The starting design is a helical minibinder of 93 residues, set against the strands and loops of the XisI protein from Cyanobacteriota.

Target sequence: MDNTLRYADILTQVLRKESSLQPRLQKLKISPVCDKESGQFLIIMTGWEKENWTNTILFHARLLDGKIVIEDDNFEEGLIPVLIQAGIPPEDIINGLILESD

Starting binder: NKLSEKLVNMSDEELRMYIRKELYKGDYSEKEIIKRADKILEILLEFFKDESEEQILVMRMPVLVRAKKSPEAGIDRIIDIRDKFKKEYEKNQ

This is the structural model for those sequences.
């Protein structure tokens, strides 16, 4: 069964919600990047820290062969539990953060 | 609480020294250093408790991300947050 479109919609909904608030009084913006065509789903943080323009990936997942591969997750409790609660079976989530021991 | 008020009223240099002492107080693993930095931010933000829980979680995110790369970068974020919230708090008195 191909759940690609459903998972893309769930990812989009979750990432937009998790990036909807902005840290007050900081020159940082948290933005979702959801591209269903490429299967790339990110939350990025951009802005000024001291005198440096920075950009940082807060979350990165790829939708690949009906699976969600977590490439980076800097949320404190992680977004995997949120994705599961949103309806994605745990067996369809591959945590890429734990694939390499070195 | 009394610690949160004390941290809010420290100078930048006093706060930096306090945080450094707390970060290197024992187990030096990256995970424990990040945990200590996050705890210090929680204590500071308790003084500014008019913020929603959701906003507090969002404000912590830059601290956690930077602390993973460098304890000093995490300390910089904590001090910046304290300074900006203190300035806003004083303006609203």

Binder helix 4 forms the center of the interface. Its Val58 and Met59 rest on the target loop around Pro23, Met61 meets target Leu58 and Phe75, and Pro62 meets target Leu28 and Met45. Helix 5 covers target Leu25 and Gln26, while salt bridges reach target Arg24, Glu49, Lys50 and Glu76.

All structures and rankings here are computed predictions, not measurements. Each variant mutates the current lead, the highest-ranked binder so far.

## Variant 1: Val58 to Lys, Pro62 to Leu

Binder Val58 lies against target Leu21, Gln22 and Pro23, and Pro62 against target Leu28 and Met45. The double mutant ranks far lower than the starting design. It cannot be placed reliably on the target, so neither mutation can be singled out as the cause.

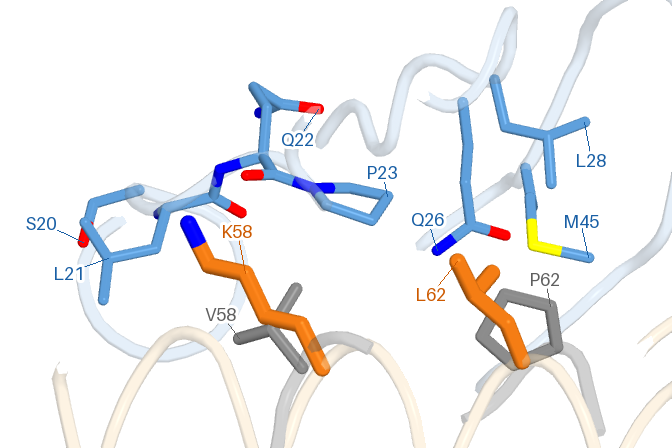
Val58 to Lys and Pro62 to Leu, overlaid on the earlier pose, with old side chains gray, new ones orange, and target residues including Leu21, Pro23, Leu28 and Met45 blue. In every panel, a dashed line is a polar contact in that particular model; only those that persist from model to model count as bonds in the text.

## Variant 2: Arg77 to Lys

On binder helix 5, Arg77 hydrogen bonds to target Gln26. Lysine ranks higher, and this variant becomes the current lead. Lys77 forms a salt bridge with target Glu49, while the backbone of binder Met59 takes up a hydrogen bond to target Gln26. In this setting, these gains may outweigh a lost contact between binder Phe85 and target Arg24.

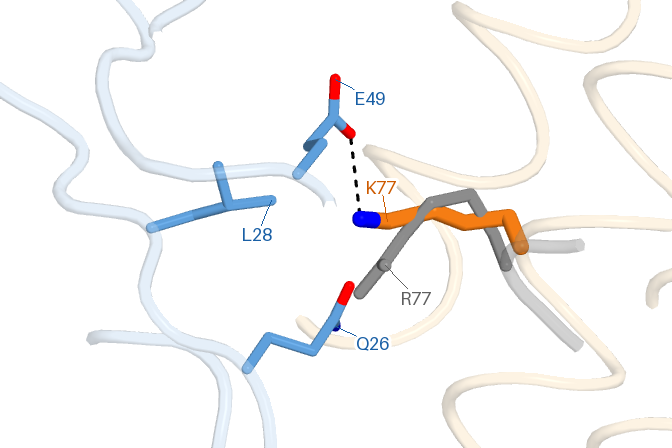
Arg77 to Lys, with target Gln26, Leu28 and Glu49.

## Variant 3: Lys84 to Ala

Binder Lys84, also on helix 5, leans on target Leu25. Alanine outperforms it in silico and is carried forward. The contact survives, suggesting that a methyl group suffices beside this leucine and a long, charged side chain is unnecessary.

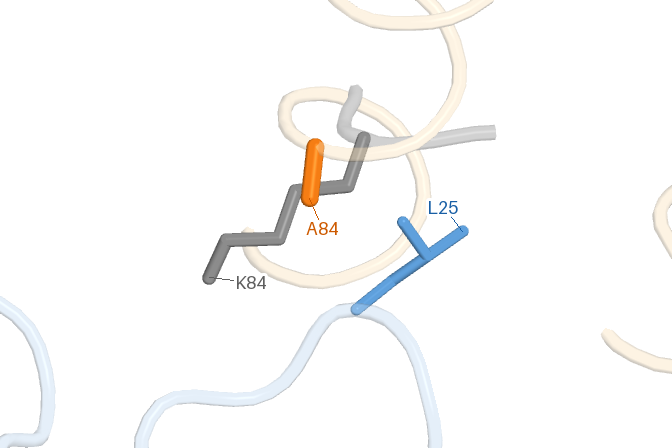
Lys84 to Ala, beside target Leu25.

## Variant 4: Glu88 to Trp

Binder Glu88 pairs with target Arg24 and touches target Leu25. With tryptophan the ranking is essentially unchanged, so glutamate stays. Trp88 keeps the leucine contact but gives up the salt bridge. Contacts are both gained and lost along helix 4, and the changes may cancel.

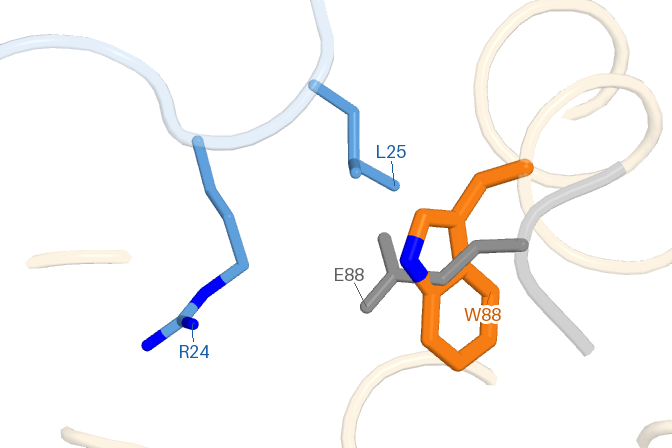
Glu88 to Trp, with target Arg24 and Leu25.

## Variant 5: Asp80 to Glu

Binder Asp80, on helix 5, only grazes target Lys50. The longer acid ranks about level with the current lead and is not adopted. It brushes target Trp48, Glu49 and Lys50, so the extra methylene apparently finds no firm partner.

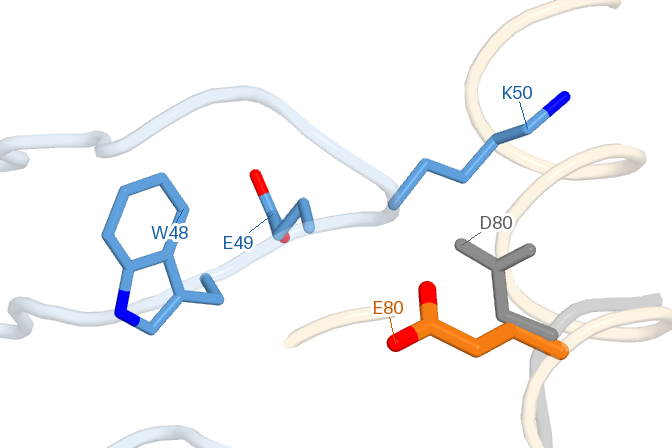
Asp80 to Glu, near target Trp48, Glu49 and Lys50.

## Variant 6: Glu51 to Asp, Ile81 to Asn

From a binder loop, Glu51 lies along target Arg24 and forms a salt bridge with it. Binder Ile81 sits by target Gln26. Together the mutations are far inferior by the score. Asp51 has no stable target contact, and Asn81 scarcely reaches the glutamine. Aspartate may be too short for the salt bridge, although the two effects are not separated.

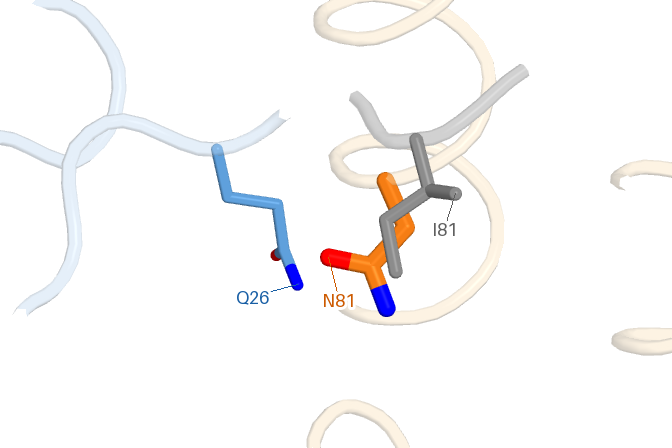
Ile81 to Asn, beside target Gln26.

## Variant 7: Lys68 to Asn

In the current lead, Lys68 on helix 4 makes only glancing contact with target Asn74. Asparagine ranks lower. Its contact is similarly faint, and binder Glu51 loses its packing against target Arg24. The local contacts offer no clear explanation.

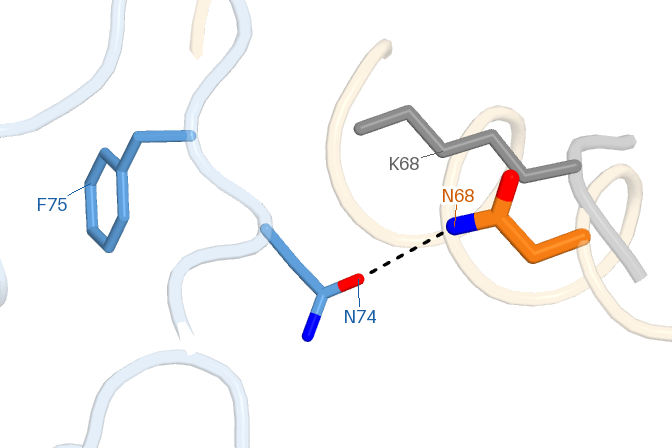
Lys68 to Asn, with target Asn74 and Phe75.

## Variant 8: Lys77 to Trp

Binder Lys77 rests against target Glu49 in a salt bridge. Tryptophan is expected to reduce affinity sharply. Its ring touches target Gln26, Leu28 and Glu49, but offers the acid no positive charge. Broader packing seems a poor substitute for a basic side chain here.

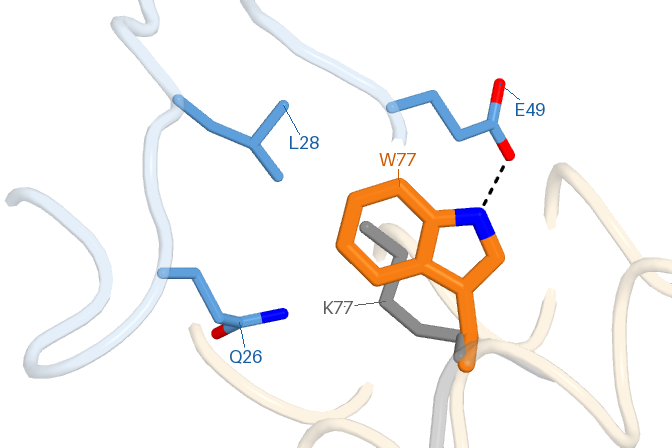
Lys77 to Trp, among target Gln26, Leu28 and Glu49.

## Variant 9: Met59 to Pro, Leu64 to Tyr

Binder Met59 contacts target Pro23 and Arg24, and its backbone hydrogen bonds to target Gln26. Binder Leu64 lies against target Glu76. The pair underperforms badly in silico, and no dependable binding orientation emerges. Proline lacks an amide hydrogen and could distort helix 4, but the bulkier tyrosine may also contribute.

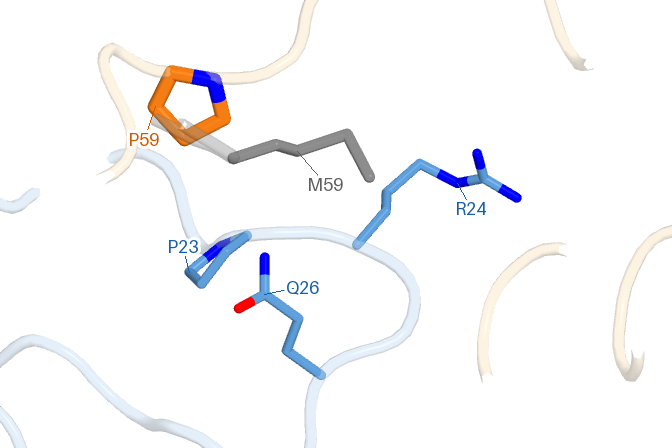
Met59 to Pro, overlaid on the earlier pose, with target Pro23, Arg24 and Gln26.

## Variant 10: Asp38 to Leu

Asp38, on binder helix 3, holds its negative charge close to target Glu76. The leucine variant ranks far higher and becomes the current lead. Leu38 hardly touches that glutamate, and binder Ala84 loses contact with target Leu25. The gain therefore probably comes from relieving charge repulsion rather than from added packing.

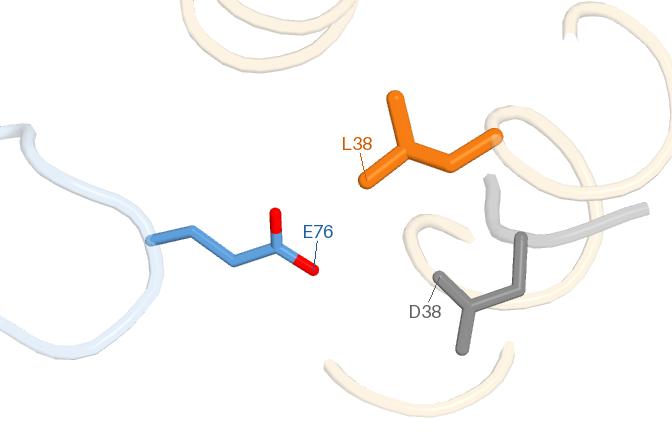
Asp38 to Leu, near target Glu76.

## Variant 11: Glu54 to Ile

Binder Glu54, on helix 4, sits against target Leu21. Isoleucine is far inferior by the score. It retains that contact, and packing is gained elsewhere, although binder Gln55 parts from target Pro23. These contacts do not account for so large a drop.

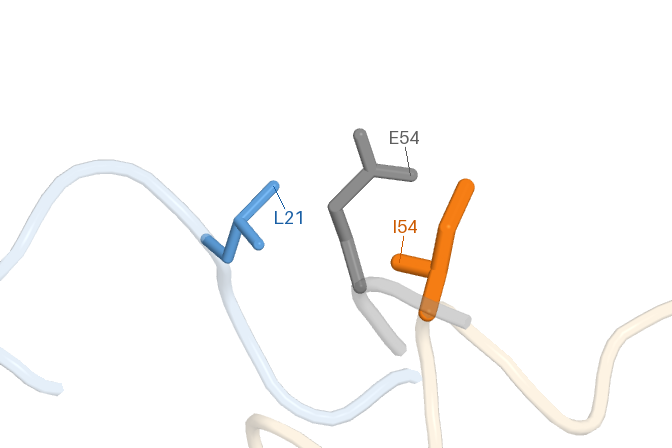
Glu54 to Ile, beside target Leu21.

## Variant 12: Lys77 to Arg

Binder Lys77 now hydrogen bonds to target Gln26 as well as pairing with target Glu49. Restoring arginine leaves the ranking about the same, and lysine is retained. Arg77 lies against the glutamate without a salt bridge. The earlier advantage of lysine thus seems to depend on the surrounding design.

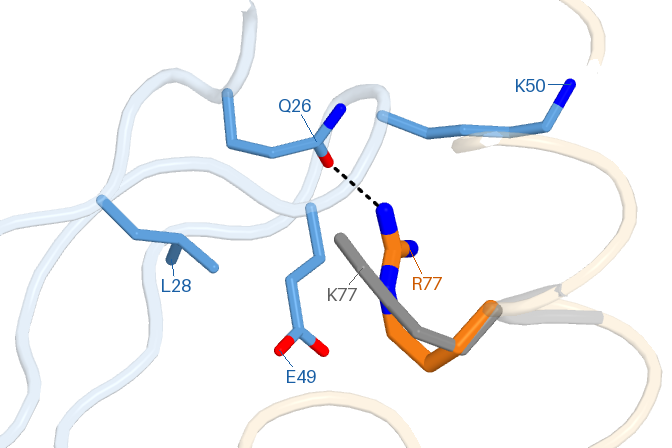
Lys77 to Arg, with target Gln26, Leu28, Glu49 and Lys50.

## Variant 13: Glu51 to Leu

Binder Glu51, a salt bridge partner of target Arg24, is this time mutated alone. The variant ranks far lower. Leu51 only skims the arginine, which pairs with binder Asp50 instead. That substitute apparently falls short, and together with variant 6 this suggests that both the charge and the reach of Glu51 matter.

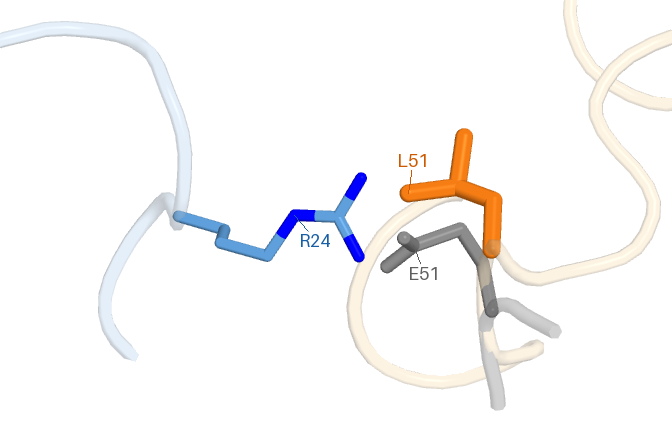
Glu51 to Leu, beside target Arg24.

## Variant 14: Val58 to Lys, Phe85 to Tyr

Binder Val58 touches target Leu21 and Pro23, while Phe85 covers target Leu25. The variant performs comparably in silico, and neither mutation is kept. Lys58 still meets target Leu21 and hydrogen bonds to the backbone of target Glu18 and Leu21, while Tyr85 preserves its leucine contact. The new bonds may offset one lost between binder Gln55 and the target Arg24 backbone.

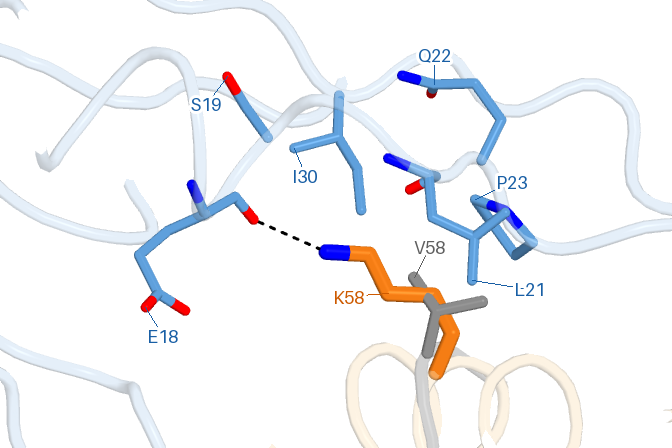
Val58 to Lys, with target residues including Glu18, Leu21 and Pro23.

## Variant 15: Met61 to Gln, Pro62 to Leu

In the middle of the interface, binder Met61 contacts target Leu58 and Phe75, and Pro62 contacts target Leu28 and Met45. The combination is expected to enhance affinity and becomes the current lead. Gln61 stays against target Phe75 and hydrogen bonds to the target Asn74 backbone. Leu62 spans target Pro23, Gln26, Leu28 and Met45, while binder Val65 now covers target Leu58.

Fuller nonpolar packing and the new hydrogen bond may both help. Each mutation from variant 1 has now been tolerated in another setting, so that earlier drop may reflect their pairing or the background sequence.

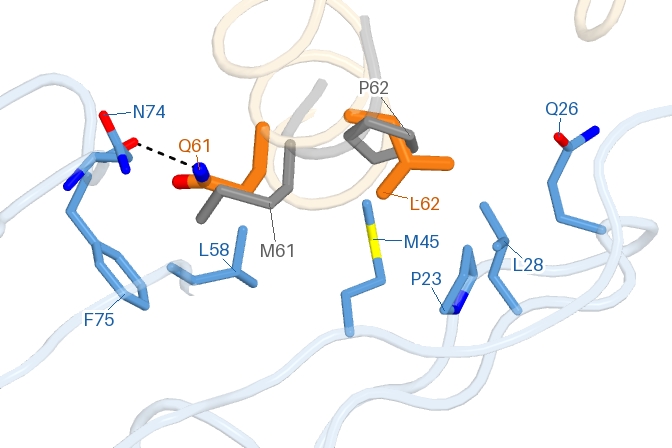
Met61 to Gln and Pro62 to Leu, with target residues including Leu28, Met45, Asn74 and Phe75.

## Variant 16: Gln61 to Glu, Val65 to Arg

Binder Gln61 engages target Asn74 and Phe75, and Val65 rests on target Leu58 and Asn74. The charged pair underperforms by a wide margin in silico. Glu61 hydrogen bonds to the backbone of target Glu76 but brings like charges together. Arg65 hydrogen bonds to target Thr56, which loses its bond to binder Arg66. Repulsion and the loss of valine's packing are both plausible causes.

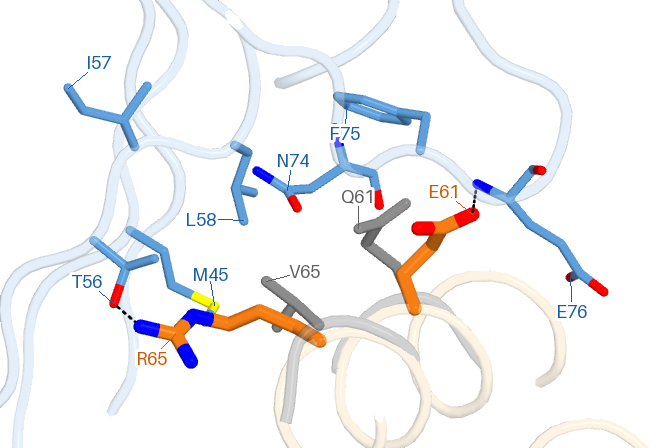
Gln61 to Glu and Val65 to Arg, with target residues including Thr56, Leu58, Asn74 and Glu76.

## Variant 17: Arg60 to His, Ile81 to His

Binder Arg60 forms a salt bridge with target Glu76, and Ile81 lightly touches target Gln26. The double histidine variant ranks lower. His81 settles against the glutamine, but His60 barely reaches the acid, and binder Met59 loses its packing on the target loop. Histidine is shorter than arginine and mostly neutral, so the missing salt bridge may be partly responsible.

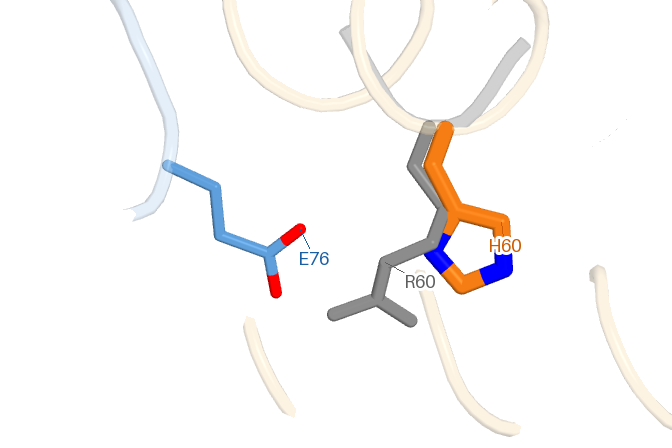
Arg60 to His, near target Glu76.

## Variant 18: Leu62 to Gln

Binder Leu62 nestles among target Pro23, Gln26, Leu28 and Met45. Glutamine is inferior by the score. It hydrogen bonds to target Gln26 and still touches target Met45, but loses the proline and leucine contacts. A polar amide probably suits this largely nonpolar patch less well.

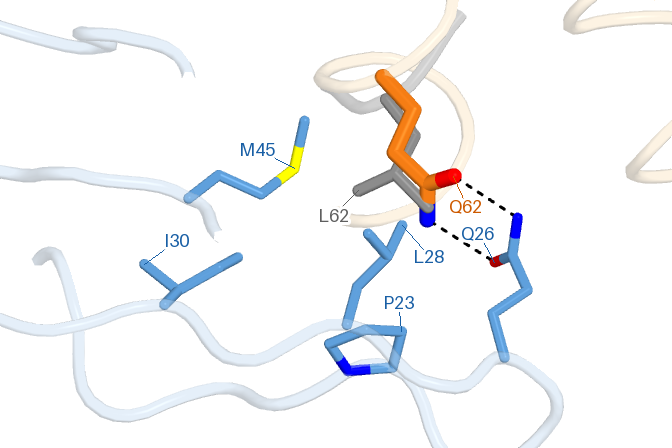
Leu62 to Gln, among target Pro23, Gln26, Leu28, Ile30 and Met45.

## The final design and its interface

The best design overall is variant 15, which carries Asp38 to Leu, Met61 to Gln, Pro62 to Leu, Arg77 to Lys and Lys84 to Ala. It ranks far higher than the start, and its interface is predicted with confidence.

Final binder: NKLSEKLVNMSDEELRMYIRKELYKGDYSEKEIIKRALKILEILLEFFKDESEEQILVMRQLVLVRAKKSPEAGIDKIIDIRDAFKKEYEKNQ

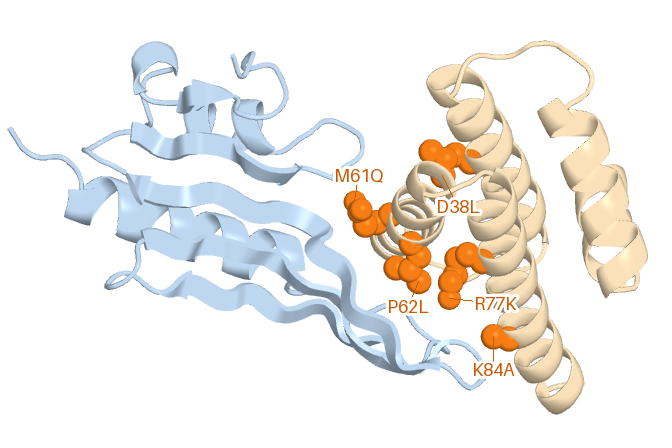
The final complex, with the target pale blue, the binder pale orange, and side chains that differ from the start as orange spheres.

Against XisI, the predictions favor a nonpolar center on binder helix 4: leucine at 62 against target Leu28 and Met45, Val65 against target Leu58, and Val58 and Met59 against target Pro23. Binder Gln55 and Gln61 add hydrogen bonds to the target backbone, and Phe85 covers target Leu25.

Around this center they favor complementary charge: glutamate at binder position 51 for target Arg24, lysine or arginine at 77 near target Glu49, and Arg60 with an uncharged residue at 38 near target Glu76. Binder Glu54 and Lys68 are preferred over the replacements tried, for unclear reasons. Alanine suffices at 84, and positions 80 and 88 show some tolerance.

The predictions disfavor an acid beside target Glu76, glutamine at binder position 62, tryptophan at 77 and loss of glutamate at 51. Proline at 59 and arginine at 65 also warrant caution, though each is tested only alongside another mutation.